# Designing a minibinder for a sigma-70 factor

The target is the RNA polymerase sigma-70 factor (ECF subfamily) from Algoriphagus boseongensis.

Target sequence: MDSMQQKDDQYYLEQTRKGDLQAFSVLVGKYEKMVFTLCLRMLKIREEAEEAAQDSFIKVYQHLSSFKGDSKFSTWLYKITYHECLGKLRKKKIHFELNEEITPEDENHIHWENGLEILVKEEREKAIRKAIESLSSNEAAVITLFYMDELSIKEISAITSLSESNIKVVLHRGRKNLTKTLLDLSEKKLVDIK

Starting binder: MIDEELFEEVSEAVREYLETLPEDDQERFEVQRRVVQQFAERSPESRRRFERVDREVEQVAKRGDPDTLEEMFDLLFALLIEFMREELR

Co-folded model of the target and the binder:
Amino acid sequence: MDSMQQKDDQYYLEQTRKGDLQAFSVLVGKYEKMVFTLCLRMLKIREEAEEAAQDSFIKVYQHLSSFKGDSKFSTWLYKITYHECLGKLRKKKIHFELNEEITPEDENHIHWENGLEILVKEEREKAIRKAIESLSSNEAAVITLFYMDELSIKEISAITSLSESNIKVVLHRGRKNLTKTLLDLSEKKLVDIK
Amino acid sequence: MIDEELFEEVSEAVREYLETLPEDDQERFEVQRRVVQQFAERSPESRRRFERVDREVEQVAKRGDPDTLEEMFDLLFALLIEFMREELR
Repeated sequence: MDSMQQKDDQYYLEQTRKGDLQAFSVLVGKYEKMVFTLCLRMLKIREEAEEAAQDSFIKVYQHLSSFKGDSKFSTWLYKITYHECLGKLRKKKIHFELNEEITPEDENHIHWENGLEILVKEEREKAIRKAIESLSSNEAAVITLFYMDELSIKEISAITSLSESNIKVVLHRGRKNLTKTLLDLSEKKLVDIK
Repeated sequence: MIDEELFEEVSEAVREYLETLPEDDQERFEVQRRVVQQFAERSPESRRRFERVDREVEQVAKRGDPDTLEEMFDLLFALLIEFMREELR
């Protein structure tokens, strides 16, 4: 499946280089959902993610002559996208402590012997969104690339410029943080039901 | 209501491997497995997918090499991500 998609990518890239904008539109259509998902997970804000995704495709088009084929087109596109998102985060950079005082005044641990409640669908969706929002930008990027786009650690290293060891650390931390947030939200549900 | 005996049964191989680990690692694995089980209870199909992954976890646990724990986590977490994506569709 992936090798068939790569063959199609090469054809449309060649047609795009010849000035065929409809060929480029095919590439945009193929990748826009994945590019947008990465942007949304890194930037957290839909409007900013839409802008970053558009800017990424504009950059790909403008720099197509720089793509030498040393890597898959998708890897090169994700690299451009990741760096677009980092650029937007740097423009928003504000060094101050979080003013929100999130103090877990409720118990933060769940007794497994107390039985788990099956979350209803709406509660699961809310928990999932909050857990995703709790990830740092690098955790979100690395988890998305590894688990949703099924890229290897080596490919993620090429995209992000993080070392393979650092990616493993980021994966470990992201898994822990996501799971803990989901568990903590389940614990709050049990308390609120009372 | 899902039959908890079907989801909570942990093979002897997995139990034996977990007992070789520091207590923190045992607890982390059990928490992650429990969270994945919560999502698996939403349908018989999700439960079958969990059972398939749980069998893969058992095979990995039998190896007992330095990469074993991380691979067990990866299998469960990949399924969790699939469940989360399906919930948001």

Every structure and binding outcome here is a prediction from modelled complexes, not a measurement.

## Step 1: F73R

Q: Is the F73R variant worth synthesizing if my goal is tighter binding?

A: No, it is predicted to bind worse, so the starting design remains the incumbent. Binder Phe73, in helix 4, only grazes target Arg175, and the variant has no reliable pose. Placing one arginine beside another may cause charge repulsion.

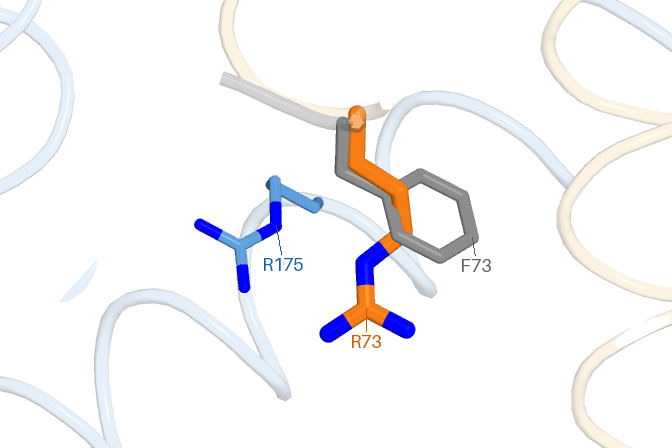
F73R beside target Arg175, with the old side chain in gray, the new one in orange and target residues in blue. Dashes in these pictures mark polar contacts in a single prediction; the text follows the consensus of the predictions, so the two can differ.

## Step 2: E30F and Q32K

Q: Do E30F and Q32K together compromise binding relative to the incumbent?

A: Yes, they are predicted to, and both are dropped. In binder helix 2, Glu30 has no lasting target contact, while Gln32 rests against target Thr179. The variant cannot be placed with confidence, and either substitution could be responsible.

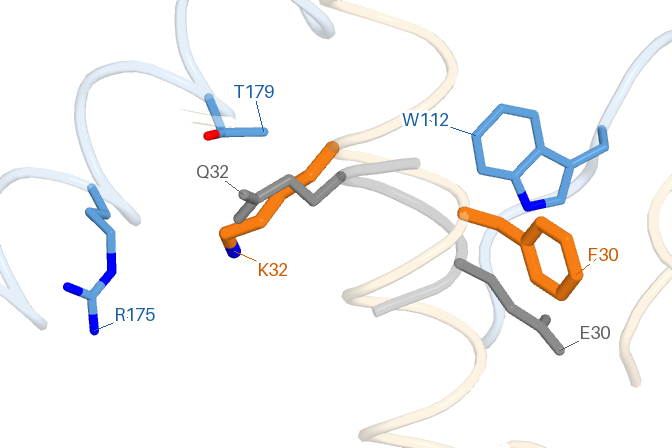
E30F and Q32K with target Trp112, Arg175 and Thr179.

## Step 3: F77L

Q: Does the F77L variant represent an improvement in binding to the target?

A: No, it is a large predicted regression, and the incumbent stays. Binder Phe77, in helix 4, nestles among target Ile143, Tyr147, Arg175 and Leu178. With leucine, no dependable pose emerges. Leucine is hydrophobic too, but probably lacks the size and flat face to fill this pocket.

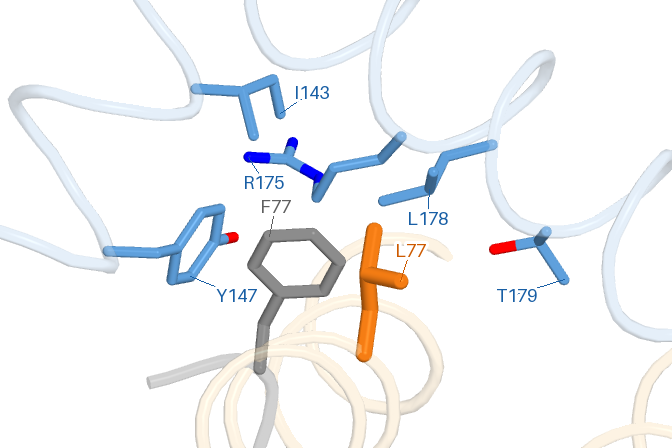
F77L among target Ile143, Tyr147, Arg175, Leu178 and Thr179.

## Step 4: E27R

Q: I only have budget for variants that improve binding. Does E27R qualify?

A: It doesn't; predicted binding is flat, so it is not kept. Neither side chain at this helix 2 position holds a target contact, which may be why reversing the charge matters little. Binder Val35 loses its contact with target Thr179 at no evident cost.

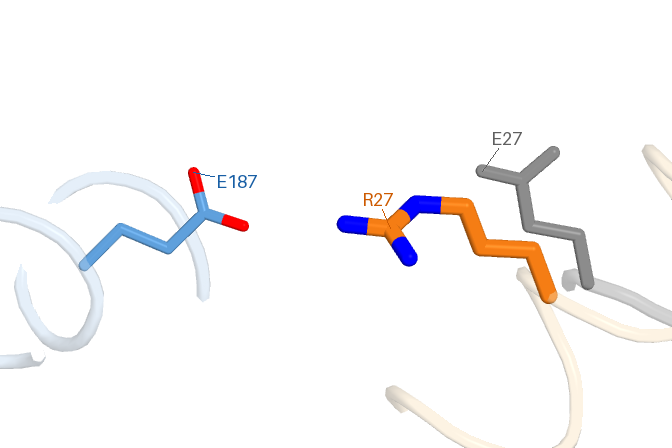
E27R with target Glu187.

## Step 5: R42L

Q: Would the R42L variant outcompete the incumbent for the target?

A: Yes, the prediction is that it would, and it becomes the incumbent. Binder Arg42, in helix 2, has no stable contact, whereas leucine lies against target Arg124. Binder Phe39 also reaches target Leu116, though binder Glu87 stops packing against Arg124. Leucine plausibly removes a repulsion and covers the nonpolar stem of the target's arginine.

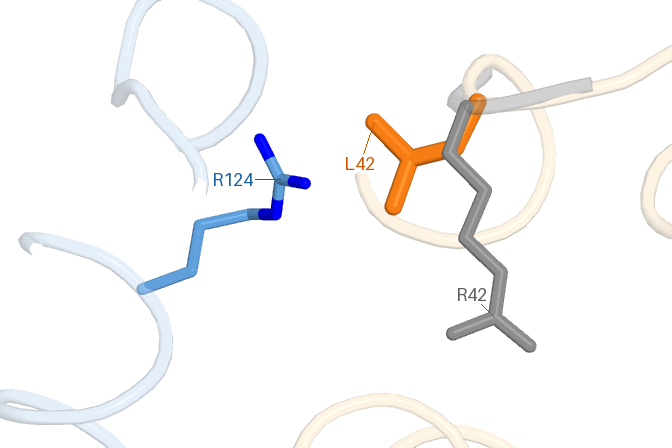
R42L beside target Arg124.

## Step 6: E27R, Q38E and F39L

Q: Is a variant with E27R, Q38E and F39L worth synthesizing for tighter binding?

A: No, it is expected to bind far worse, and all three are discarded. In binder helix 2, Glu27 has no steady partner, Gln38 brushes target Asn114, Leu116 and Ser186, and Phe39 sits against target Leu116 and Ile128. The variant's pose is uncertain. Since E27R alone changed little earlier, suspicion falls on the new charge at 38, the smaller side chain at 39, or both.

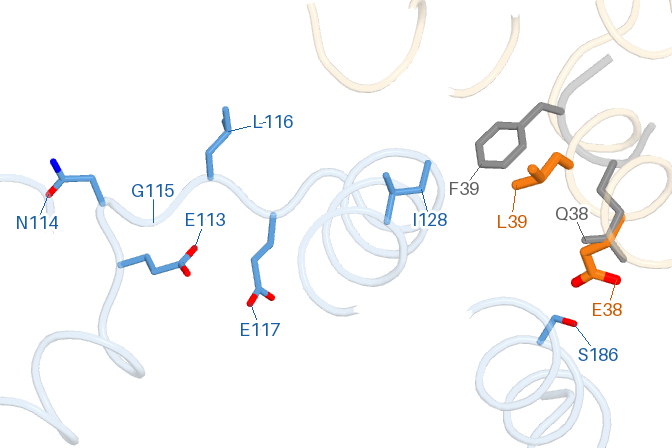
Q38E and F39L near target Asn114, Leu116, Ile128 and Ser186.

## Step 7: L88R

Q: Does L88R compromise binding relative to the incumbent?

A: Yes, severely in the prediction, so leucine stays. Binder Leu88, in helix 4, fits against target Glu125, Ile128 and Arg129. Arginine might seem a partner for Glu125, but the variant finds no convincing pose. It probably spoils the nonpolar contact with Ile128 and brings positive charge close to Arg129.

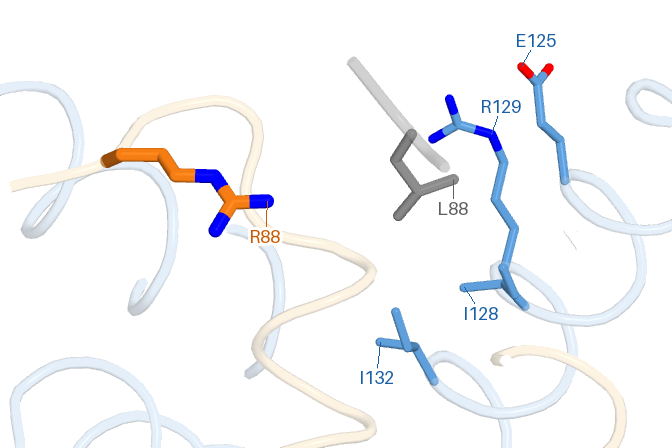
L88R laid onto the earlier design's pose, with target Glu125, Ile128, Arg129 and Ile132.

## Step 8: R28N and Q38M

Q: Do R28N and Q38M together improve binding to the target?

A: Yes, they give a predicted improvement, and both enter the incumbent. In binder helix 2, Arg28 just skims target His172, while Asn28 settles against target Lys176. Met38 turns glutamine's glancing contacts into packing against target Asn114 and Leu116, with a backbone hydrogen bond to Asn114. Binder Phe77 also gains target Thr179. Less positive charge near Lys176 and more nonpolar surface near Leu116 could each help, but their shares cannot be separated.

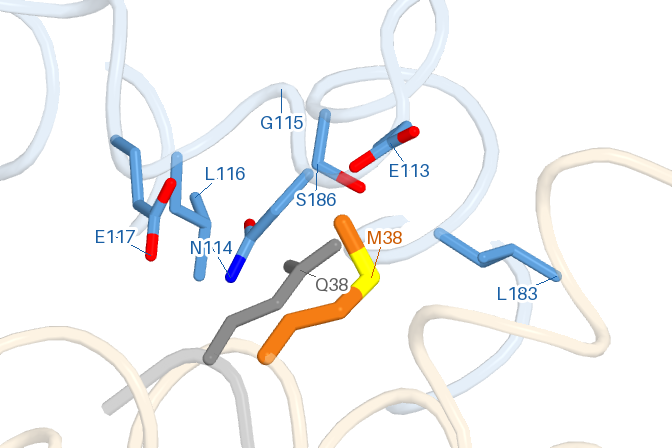
Q38M near target Asn114, Leu116, Leu183 and Ser186.

## Step 9: F77Q

Q: My budget covers only variants that improve binding. Does F77Q qualify?

A: It doesn't; predicted binding falls sharply, and the incumbent holds. Binder Phe77 now contacts target Ile143, Tyr147, Arg175, Leu178 and Thr179. Glutamine, like leucine before it, yields no trustworthy pose. Both lack the aromatic ring, and glutamine also brings a polar amide to a largely nonpolar pocket.

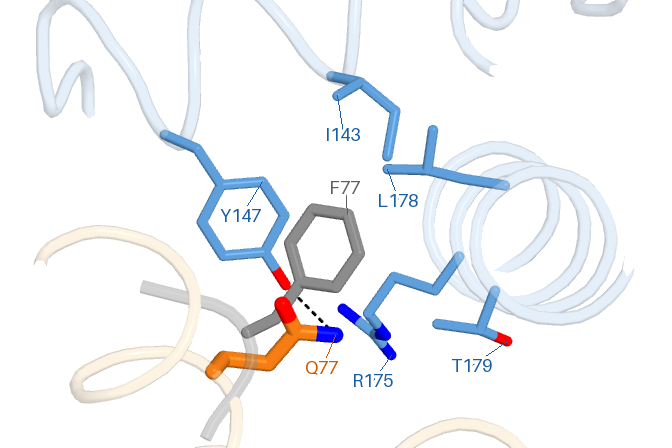
F77Q among target Ile143, Tyr147, Arg175, Leu178 and Thr179.

## Step 10: D3E, E5T and R34L

Q: Would a variant with D3E, E5T and R34L outcompete the incumbent?

A: Yes, it is predicted to, and all three carry forward. None of the original residues has a steady target contact. In the binder's N-terminal loop, Glu3 still has none and Thr5 grazes target Glu113. In helix 2, Leu34 lightly touches target Leu183. Such faint contacts do not explain the gain or single out one substitution.

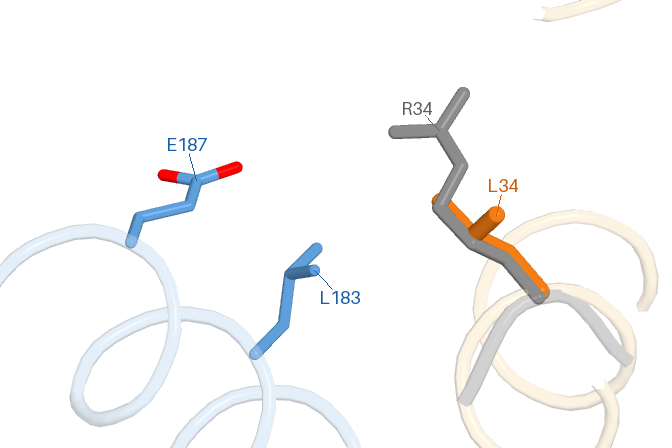
R34L with target Leu183 and Glu187.

## Step 11: E9Q

Q: Is the E9Q variant worth synthesizing if I want tighter binding?

A: Probably not; predicted binding looks unchanged, and the incumbent stays. This binder loop position engages the target with neither side chain. A salt bridge appears between binder Asp24 and target Lys176, but brings no apparent benefit.

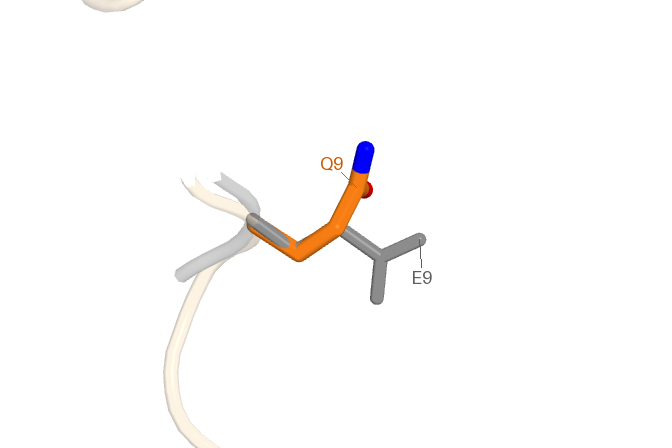
E9Q, with no target residue close enough to draw.

## Step 12: E87I

Q: Does E87I compromise binding relative to the incumbent?

A: Yes, the predicted loss is large, and it is rejected. Binder Glu87, in helix 4, forms a salt bridge with target Arg124, makes a backbone hydrogen bond with Lys121, and leans on Arg124 and Ile128. The variant has no well-defined pose. Isoleucine cannot pair with a positive charge, a likely source of the loss.

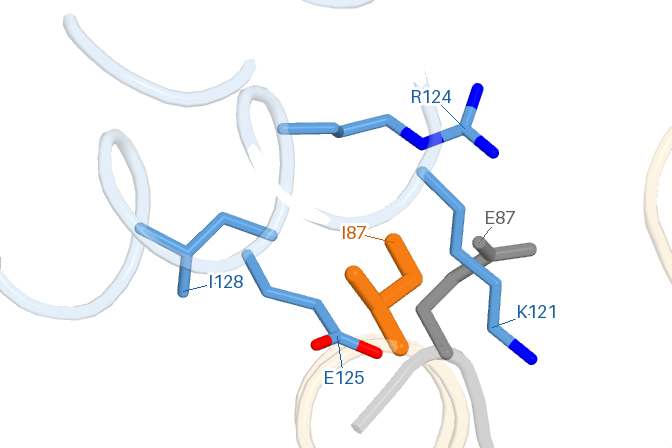
E87I with target Lys121, Arg124, Glu125 and Ile128.

## Step 13: T5R and E9Q

Q: Do T5R and E9Q together represent an improvement in binding?

A: No; computed binding is about the same, and neither is adopted. In the binder's loop, Arg5 gives up threonine's faint contact with target Glu113, and position 9 remains unengaged. That faint contact therefore seems dispensable.

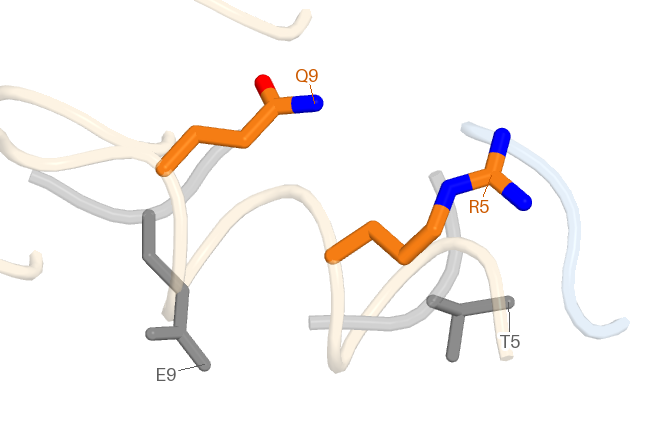
T5R and E9Q, with the old binder laid onto the new pose and no target residue near enough to draw.

## Step 14: F77L

Q: I can only fund variants that improve binding. Does F77L qualify on the current incumbent?

A: It doesn't; predicted binding again drops steeply, so Phe77 stays. Replacing the binder's ring among target Ile143, Tyr147, Arg175, Leu178 and Thr179 once more leaves the pose unresolved. Gains elsewhere apparently cannot make up for an underfilled pocket.

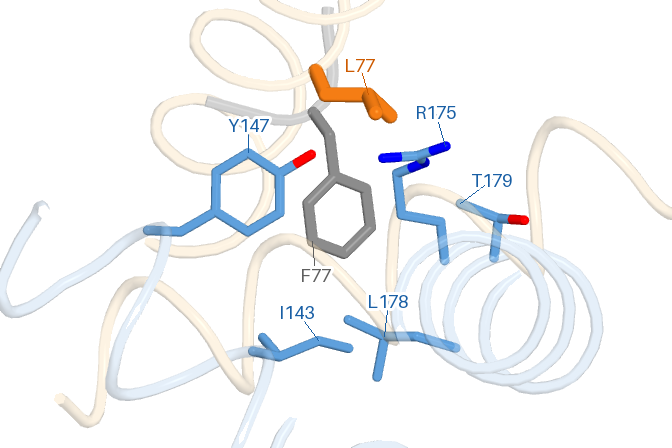
F77L laid onto the earlier design's pose, with target Ile143, Tyr147, Arg175, Leu178 and Thr179.

## Step 15: L34R, F73Y and E87I

Q: Would a variant with L34R, F73Y and E87I outcompete the incumbent?

A: No, it is predicted to lose, and none is retained. Binder Arg34 meets target Trp112 in place of leucine's light touch on Leu183. Binder Tyr73 lies against target His172 and Arg175, as Phe73 does in the incumbent. Binder Ile87 keeps target Ile128 but loses Lys121 and Arg124, while binder Glu41 gains a hydrogen bond to target Asn114. The missing salt bridge may again be costly. The setback is milder than with E87I alone, so one or both companions may partly compensate.

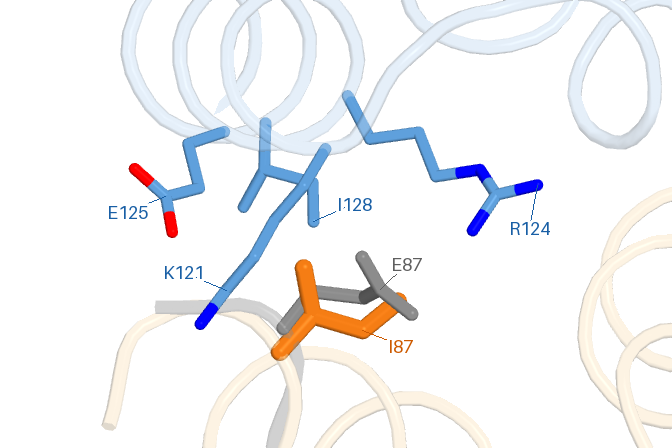
E87I beside target Lys121, Arg124, Glu125 and Ile128.

## Step 16: E70I, D74G and L88Y

Q: Is a variant with E70I, D74G and L88Y worth synthesizing for tighter binding?

A: No, it is modelled as binding far worse, and the incumbent stands. In binder helix 4, Glu70 and Asp74 both form salt bridges with target Arg175, and Asp74 also touches Phe146 and hydrogen-bonds to Tyr147. Binder Leu88 rests on target Glu125, Ile128 and Arg129. No credible pose remains. Losing both acids, putting flexible glycine in a helix and adding bulk at 88 could all contribute.

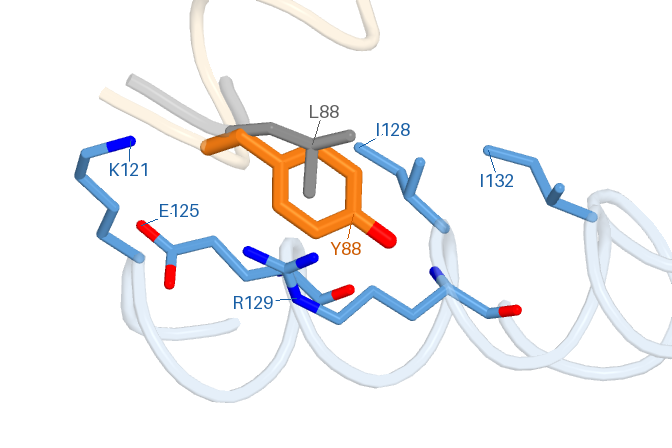
L88Y laid onto the earlier design's pose, with target Lys121, Glu125, Ile128, Arg129 and Ile132.

## What this target wants from a binder

The best design comes from step 10 and carries D3E, E5T, R28N, R34L, Q38M and R42L. It is predicted to bind far better than the starting binder, with a confidently modelled interface.

Final binder: MIEETLFEEVSEAVREYLETLPEDDQENFEVQRLVVQMFAELSPESRRRFERVDREVEQVAKRGDPDTLEEMFDLLFALLIEFMREELR

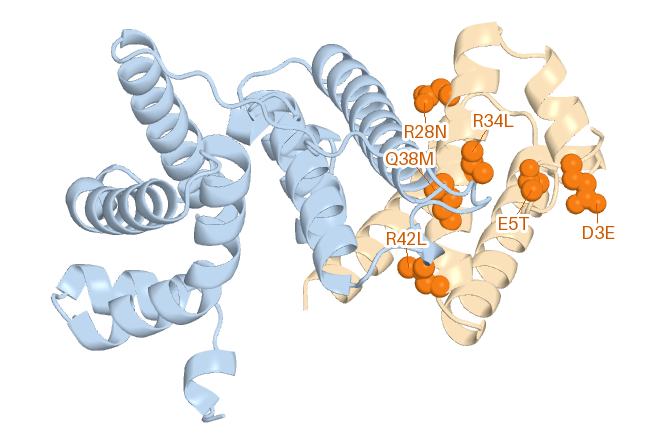
The whole final complex, with the target in pale blue, the binder in pale orange and side chains that differ from the start as orange spheres.

The predictions favor a nonpolar face on binder helix 4. The clearest preferences are for phenylalanine at 77, in the target pocket around Ile143, Tyr147 and Leu178, and leucine at 88, against target Ile128. Binder Ala78, Leu80, Ile81 and Met84 extend this face, though none is varied here.

They also favor acids opposite the target's arginines: binder Glu87 at Arg124 and, on less direct evidence, Glu70 and Asp74 at Arg175. An aromatic ring at binder position 73 suits Arg175 better than another positive charge.

On binder helix 2, Val35 and Phe39 supply nonpolar contacts from the start, and the predictions favor adding leucine at 42, beside target Arg124. Met38, by target Asn114 and Leu116, and Asn28, by target Lys176, are supported as a pair, and Leu34 only together with Glu3 and Thr5.

The changes to avoid, by these predictions, are shrinking Phe77, removing the paired acids, and placing arginine at binder positions 73 or 88. Changing the charge at binder positions 5, 9 or 27 appears to offer little.